Designing a minibinder against a lasso peptide biosynthesis B2 protein

The target was the lasso peptide biosynthesis B2 protein from Betaproteobacteria.

Target sequence: MGSWRKLAGLSWADRRLLARAAVMLAHVKLALPSTAFRAKRDRAAIARDPARVAEELDRAAAVARVVAVAAARVPFRVSCLHRSVVLWRLLSAERIECELELGARTGAGPFEAHAWVECHGVAIGEDPRQLGRYRRFGRSVVPTHGSSRAPGAEARHPT

Starting binder: MIEFFLKLIKEKLGKEAAKKLQKKARKALKKVGKDEDEDDEEYALFILFYFAMELQEEIRRRRR

Predicted starting complex, target first:
């Protein structure tokens, strides 16, 4: 109720996006374990123009902020998995190349599973230093034969 | 990777938690009719991950 005034400052496009994000959060919350959620990774060949990459990263960050606002406003609990699935689907709908990443904390400490979205190799809305604690499941699960990403190498490249 | 994730769950949360989550994931996969494709393995991992996240959130709630 009190947050309606903040929402009135958004553009009409941002208001529609916020509404879509909220609806998607509800849908994902209710349907995730039982749907053909499996991402069809519709990988249209995407040109790697550096200027377009920068624009897509900026857009991805903006969409991620809207998803975060929606997640704070819905009347049910959402996890990082729910937020990441919604972000991923919204960016895919805008034809922005992105991947849903799943990972779990290894080493010392309590169990922690984390999900996030990467666009052009950049984690959206995440502190890169915090992501180093997670072993990623995504692409190494699917392409197990001849994969160049060894589990022990994940800490050497990203900071 | 399913075996790695199950091993990690077993190590951090115990054998009973790992068995429970594995059973939940298998049951959910059976209802969808997917079993032993590589696409099925990726989906199986996602479903296991989903239930692990639910358990993680439950544990965080109870830590009062």
């Amino acid at each position: 109720m009190g947050s309606w005034r903040k929402l009135a400052g958004l553009s009409w496009a941002d208001r529609r996006l916020l509404a879509r994000a909220a609806v998607m959060l509800a849908h994902v919350k209710l349907a995730l374990p039982s749907t053909a959620f499996r991402a069809k990774r519709d990988r249209a060949a995407i040109a790697r123009d550096p200027a377009r990459v920068a624009e897509e990263l900026d857009r991805a960050a903006a969409v991620a902020r809207v998803v975060a606002v929606a997640a704070a406003r819905v009347p049910f609990r959402v996890s990082c998995l729910h937020r990441s699935v919604v972000l991923w689907r919204l960016l895919s709908a805008e034809r922005i190349e992105c991947e849903l990443e799943l990972g779990a904390r290894t080493g010392a400490g309590p169990f922690e599973a984390h999900a996030w979205v990467e666009c052009h190799g950049v984690a959206i809305g995440e502190d890169p230093r915090q992501l180093g604690r997670y072993r990623r499941f995504g692409r190494s699960v699917v392409p197990t034969h001849g994969s160049s990403r060894a589990p022990g190498a994940e800490a050497r490249h990203p900071t | 990777m399913i075996e790695f994730f199950l091993k990690l769950i077993k190590e951090k949360l115990g054998k009973e938690a790992a068995k429970k989550l594995q059973k939940k994931a298998r049951k959910a996969l059976k209802k969808v009719g997917k079993d032993e494709d590589e696409d099925d393995e990726e989906y199986a991992l996602f479903i296991l991950f989903y239930f692990a996240m639910e358990l993680q959130e439950e544990i965080r709630r109870r830590r009062r």

All structures and effects on binding described here were computed, not measured.

The first mutant was A28Q+D39E+F51Y. Binder A28 grazed target P33, D39 grazed target R38, and F51 had no consistent partner. Predicted affinity increased. Q28 lay against target P33 and hydrogen-bonded to its backbone, as did binder Y43, while Y51 brushed the same proline and E39 made no lasting contact. The longer, polar glutamine plausibly helped, though its effect was not isolated. This became the best design so far.

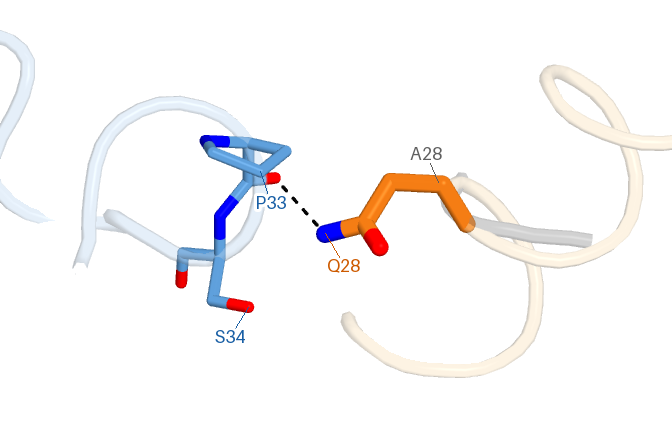
A28Q beside target P33 and S34, with the old side chain gray, the new one orange and target residues blue. The close-ups each come from a single predicted structure, whose polar contacts are dashed; the description keeps to bonds found in a majority of the models.

Next came Q28D+V32A+R61L. Binder Q28 held that new hydrogen bond, V32 had no regular partner, and R61 rested against the like-charged target R77. The calculation disfavored this mutant. L61 still reached target R77, but the shorter D28 lost the hydrogen bond, and the salt bridge from binder R60 to target E112 disappeared. Those losses may have outweighed any relief from charge repulsion.

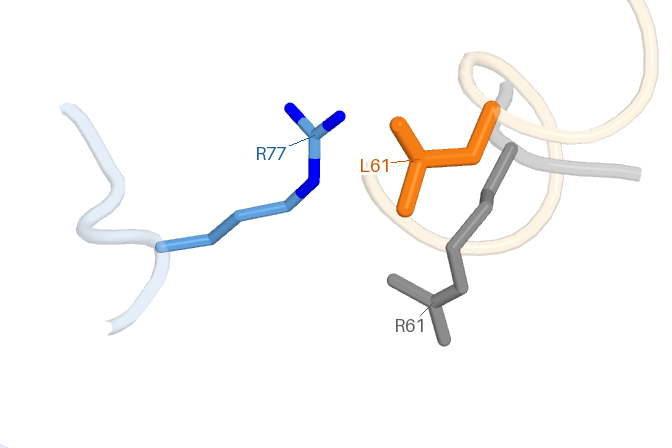
R61L beside target R77.

In F5W+L13F+K31N, binder F5 had been touching target A104, F111 and F137, L13 touched target F111, and K31 skimmed target S34. The result was expected to be a weaker binder. F13 kept its contact and N31 had none, while both W5 and binder I9 lost target F111. Larger rings may have disturbed the fit of the binder's first helix.

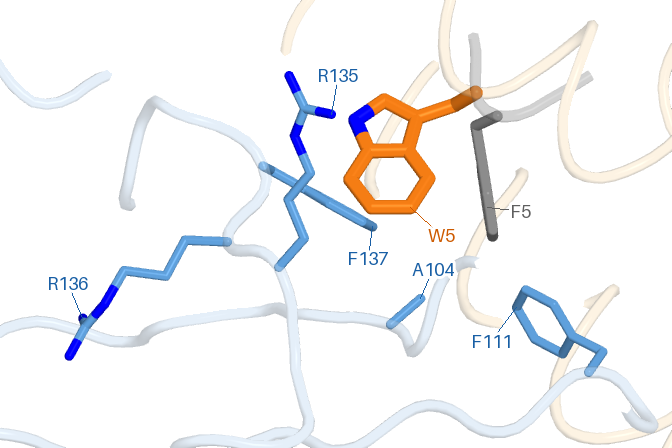
F5W near target A104, F111 and F137.

L45S+I47P+R60N changed three positions in the binder's third helix. L45 contacted target F137, I47 contacted target P33, and R60 paired with target E112. Predicted affinity fell sharply, and no reliable complex emerged. Proline tends to break helices, and the other replacements removed a hydrophobic side chain and a charge, so any of them could have contributed.

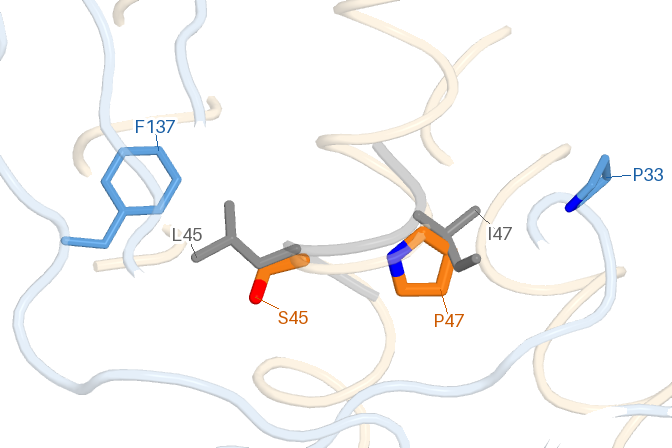
L45S and I47P with target F137 and P33.

F4E+I9V replaced binder F4, which lay against target T106, R135 and F137, and I9, which met target F111. Predicted affinity was essentially unchanged. E4 formed a salt bridge with target R135, V9 retained target F111, and binder F49 shifted its contacts. The charge pair may have offset the lost ring. Neither replacement was kept at this point.

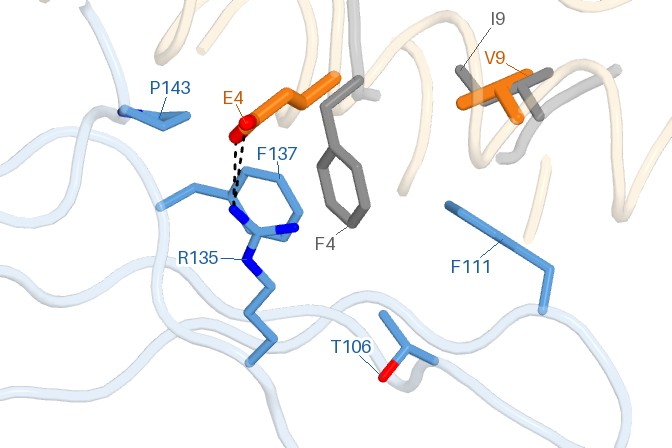
F4E and I9V near target T106, F111, R135 and F137.

For M1N+E39R+Y50Q, the original contacts were binder M1 with target F137 and Y50 with target L32, P33 and L81; E39 had none. Predicted affinity decreased. N1 only grazed the target, R39 found no partner, and binder Q28 lost its hydrogen bond. Q50 reached the same residues as the tyrosine, but a polar amide probably suited that nonpolar patch less well.

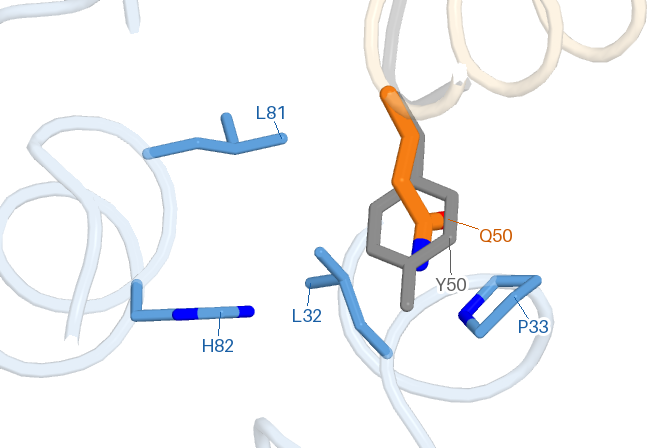
Y50Q among target L32, P33, L81 and H82.

F5L+F49S+M53A involved binder F5, between target A104, F111 and F137, along with F49, against a surface including target L81, L102, A113 and H114, and M53, spanning target S79 to L81, A113 and H114. This mutant was strongly disfavored by the calculation, which could not place it with confidence. Shrinking all three side chains likely removed too much hydrophobic surface.

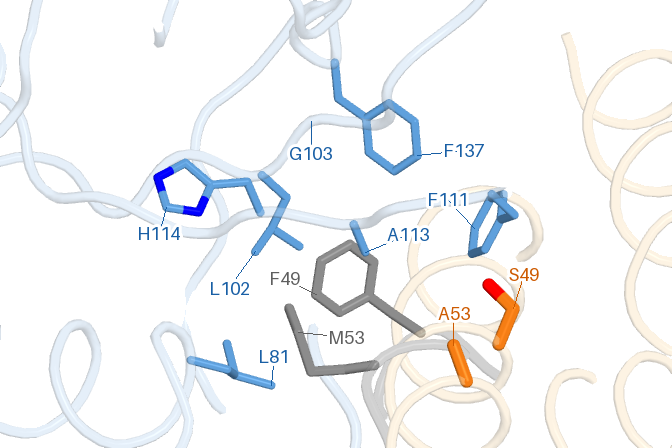
F49S and M53A near target L81, L102, A113 and H114.

F4E+L8I+Y43E+M53V followed. Binder F4 contacted target T106, R135 and F137, L8 touched only target F111, Y43 hydrogen-bonded to the target P33 backbone, and M53 had the broad contacts just described. The mutant was expected to be a stronger binder. E4 again paired with target R135, and I8 reached target A104, T106, F111 and F137, while E43 and V53 made only glancing contacts. Since F4E had brought no gain alongside I9V, the wider contact of I8 is an attractive but unproven explanation. All four replacements were kept.

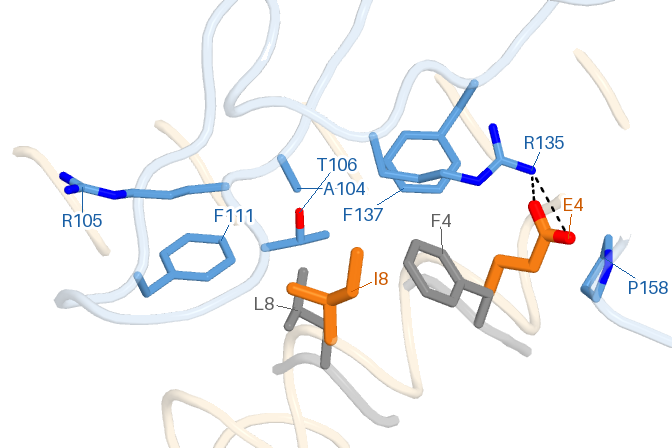
L8I and F4E near target A104, T106, F111, R135 and F137.

In K12I+F46W+Y50M, binder K12 had been hydrogen-bonding to the backbone of target G107 and G109 and leaning on target F111. F46 sat among target L32, F37, L81 and V85, and Y50 covered target L32, P33 and L81. Predicted affinity dropped steeply, with no trustworthy binding mode. Isoleucine's side chain cannot donate hydrogen bonds, and tryptophan may have been too bulky for the site.

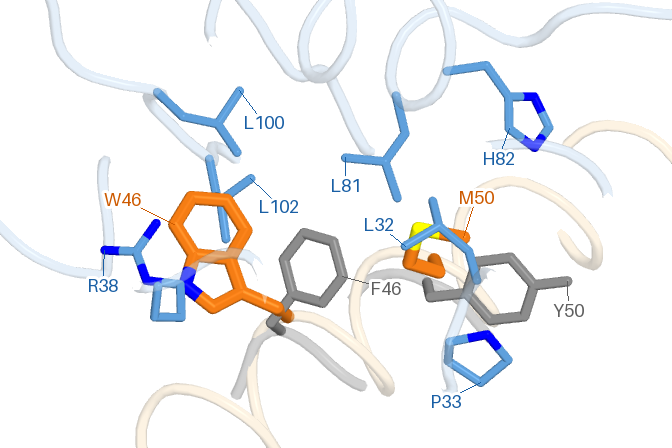
F46W and Y50M laid onto the earlier design's pose, near target L32, P33, L81 and L102.

Of the binder residues changed in D40N+L45F+R63Q, only L45 had a steady partner, target F137. The calculation favored this mutant. F45 kept that contact and added target L102, whereas N40 and Q63 stayed clear of the target. A ring bridging two hydrophobic residues was the likeliest source of the gain, and this became the best design so far.

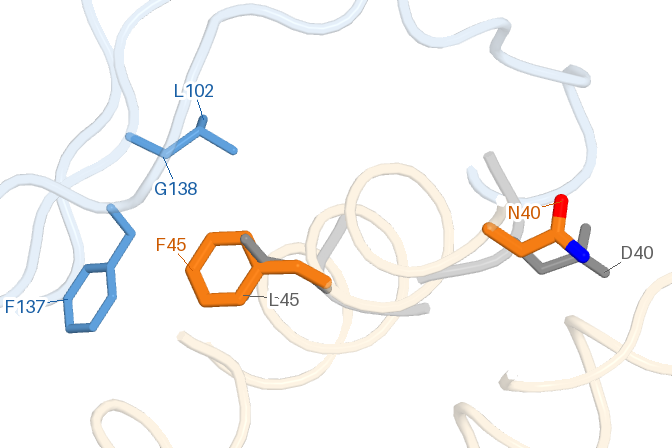
L45F and D40N, with target L102, F137 and G138.

E4R+F5I+F45I altered three binder residues around target F137. E4 also paired with target R135, F5 also met target A104 and F111, and F45 also met target L102. A much weaker binder was predicted. R4 lost the salt bridge, I5 retained only target F137, and I45 hardly reached the surface. The charge reversal and the loss of two rings probably compounded each other.

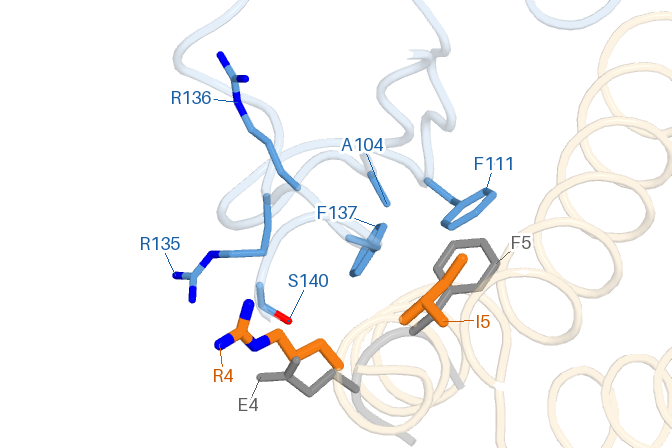
E4R and F5I near target A104, F111, R135 and F137.

In M1E+E43F+Y51F+E57D, binder M1 had rested on target F137 and G138, and Y51 on target P33, while E43 skimmed target T35 and F37, and E57 skimmed target S79. Predicted affinity went down. E1 kept only target F137, F51 lost the proline, F43 met target A36, and D57 changed little. With binder Q28 and V32 also gaining contacts to target S34, the cause was unclear.

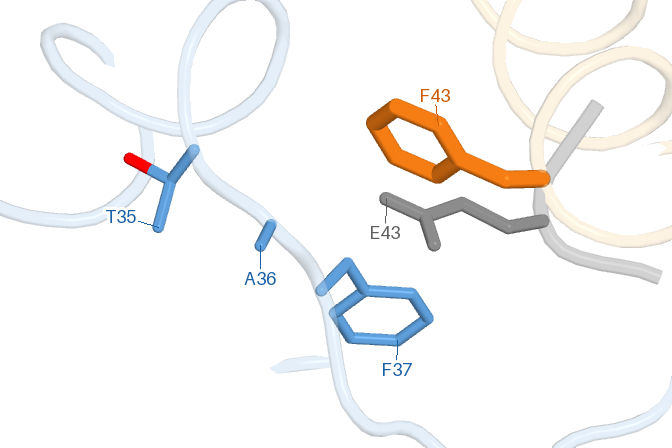
E43F beside target T35, A36 and F37.

E4K+I9R+K12H+R60M replaced binder E4, the partner of target R135; I9, against target F111; K12, bonded to target G107 and G109; and R60, by now only brushing target E112. It was heavily disfavored, and the modelled placement was unreliable. Likely problems included a positive charge facing an arginine, another at a hydrophobic contact, and a histidine too short to reach the target loop.

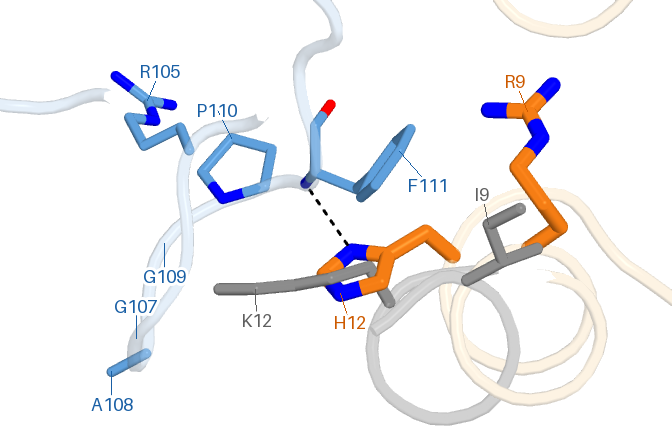
K12H and I9R near target G107 through F111.

K12L+F49L+V53A+E57A also involved binder K12 and its backbone hydrogen bonds. F49 lay against target L81, L102, G103, A113 and H114, while V53 and E57 made faint contacts around target S79. Predicted affinity decreased greatly, leaving no dependable complex to inspect. K12 and F49 had the most contact to lose, making their replacements the main suspects.

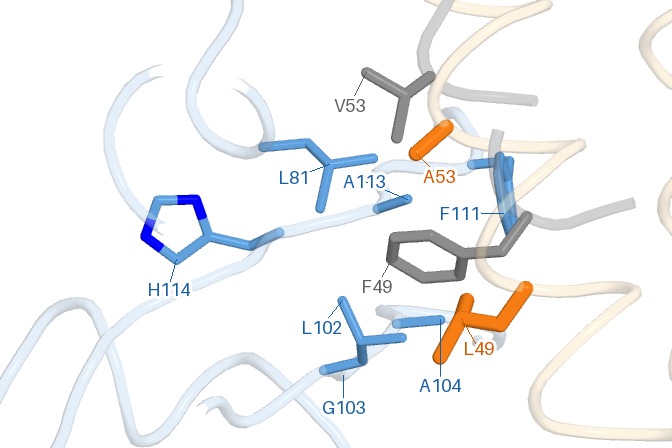
F49L and V53A near target L81, L102, A113 and H114.

E43L+F49I changed the same well-surrounded binder F49, plus E43, which grazed target T35 and F37. This was expected to be a far weaker binder. L43 settled against target F37, but I49 held only target L102 and A113, and binder F46 lost target L32. A branched aliphatic side chain apparently could not fill the space of the flat ring.

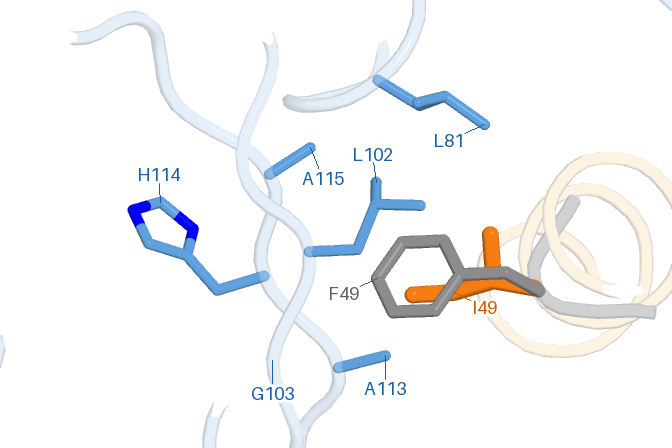
F49I near target L81, L102, G103, A113 and H114.

Next was E4D+F5L, where binder E4 had paired with target R135 and F5 had touched target A104, F111 and F137. The calculation disfavored it. D4 preserved the salt bridge, but L5 kept only target F137. That pointed to the lost phenylalanine as the more probable cause, consistent with the reduced contact of I5 earlier.

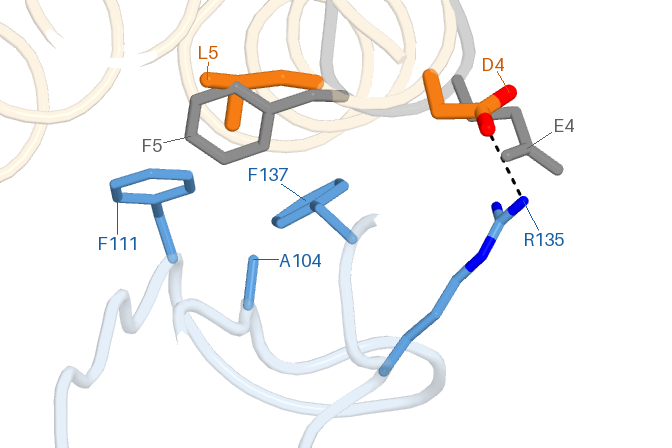
E4D and F5L with target A104, F111, R135 and F137.

In F49L+Q56Y+R60K, binder F49 had occupied its site by target L81 and L102, Q56 touched target F111 and hydrogen-bonded to the target A113 backbone, and R60 brushed target E112. Predicted affinity declined severely, and the binder's position became uncertain. Losing the ring at 49 was again a plausible cause, though tyrosine at 56 may also have broken the hydrogen bond.

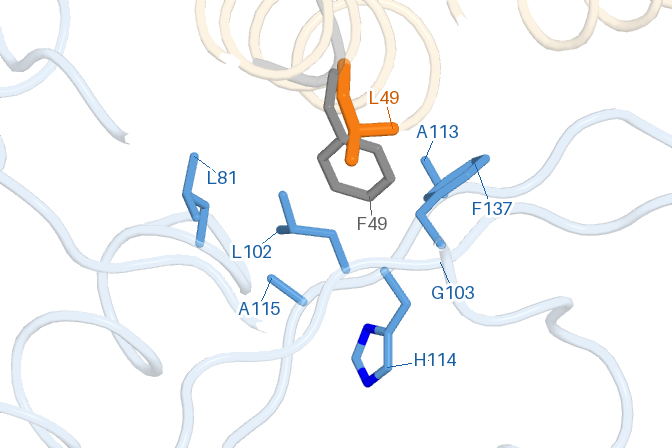
F49L near target L81, L102, A113 and H114.

I9L+F49M+A52I combined another replacement of binder F49 with changes to I9 and A52, both against target F111. The mutant was strongly disfavored. L9 kept its contact, but M49 lost target L81 and H114, I52 moved to target A113, and binder L13 lost target F111. Methionine seemed a poor substitute for the ring, and the larger I52 may have crowded its neighbors.

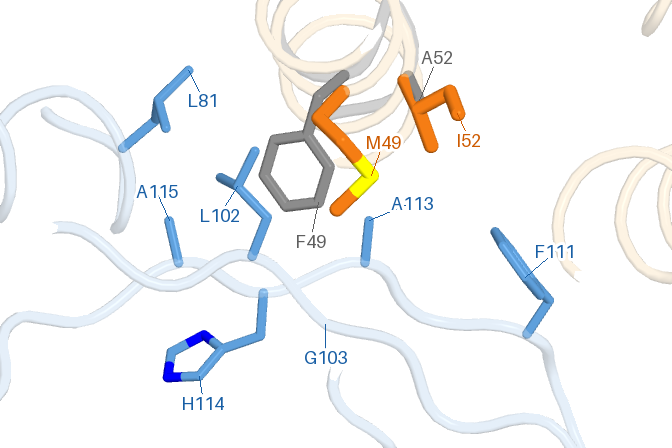
F49M and A52I near target L81, L102, F111 and A113.

K34I+R64Q changed binder K34, a loop residue without a steady partner, and R64, which sat near target R77. Predicted affinity rose. I34 lay against target F37, Q64 made no lasting contact, and binder F46 gained target A36. Added hydrophobic contact and reduced charge repulsion could both have helped, and both replacements were kept.

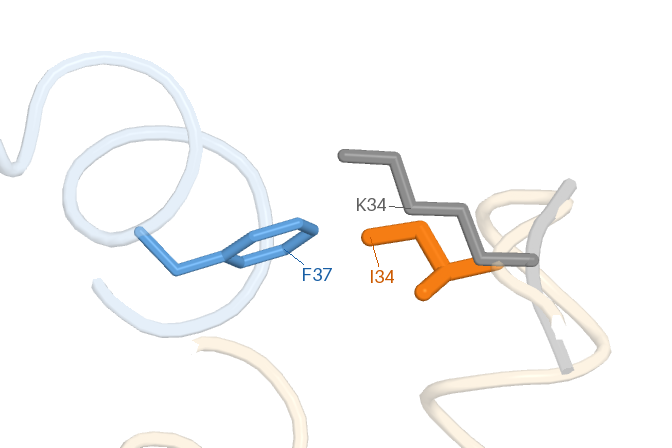
K34I beside target F37.

That mutant was the best overall, with a confidently modelled interface and a predicted affinity far above the start. It carried F4E+L8I+A28Q+K34I+D39E+D40N+Y43E+L45F+F51Y+M53V+R63Q+R64Q.

Final binder: MIEEFLKIIKEKLGKEAAKKLQKKARKQLKKVGIDEDEENEEEAFFILFYYAVELQEEIRRRQQ

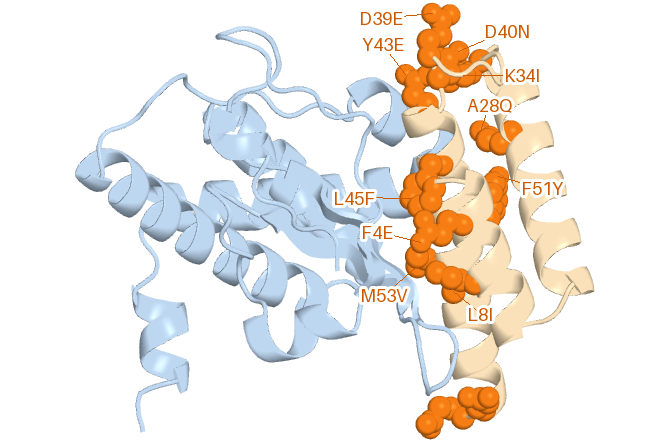
The final complex, with the target pale blue, the binder pale orange and side chains that differ from the start as orange spheres.

For this target, the predictions favor a mostly hydrophobic interface built on the binder's first and third helices, although grouped replacements leave individual contributions uncertain. Binder F5 and I8 cover target A104, F111 and F137, with I9, L13 and a small A52 also around target F111. The third helix supplies rings: F45 for target L102 and F137, F46 and Y50 for the patch around target L32 and L81, and F49 between target L81, L102 and H114. Every mutant that replaced F49 was strongly disfavored.

Around that core, the predictions favor an acidic residue at binder position 4 facing target R135, and long hydrogen-bond donors: K12 for the backbone of target G107 and G109, Q56 for that of target A113, and Q28 for target P33 or S34. A hydrophobic residue at binder position 34 suits target F37, while position 53 tolerates the smaller valine. They argue against swapping the core rings for smaller side chains or tryptophan, replacing K12, putting a positive charge opposite target R135, or placing proline in the third helix.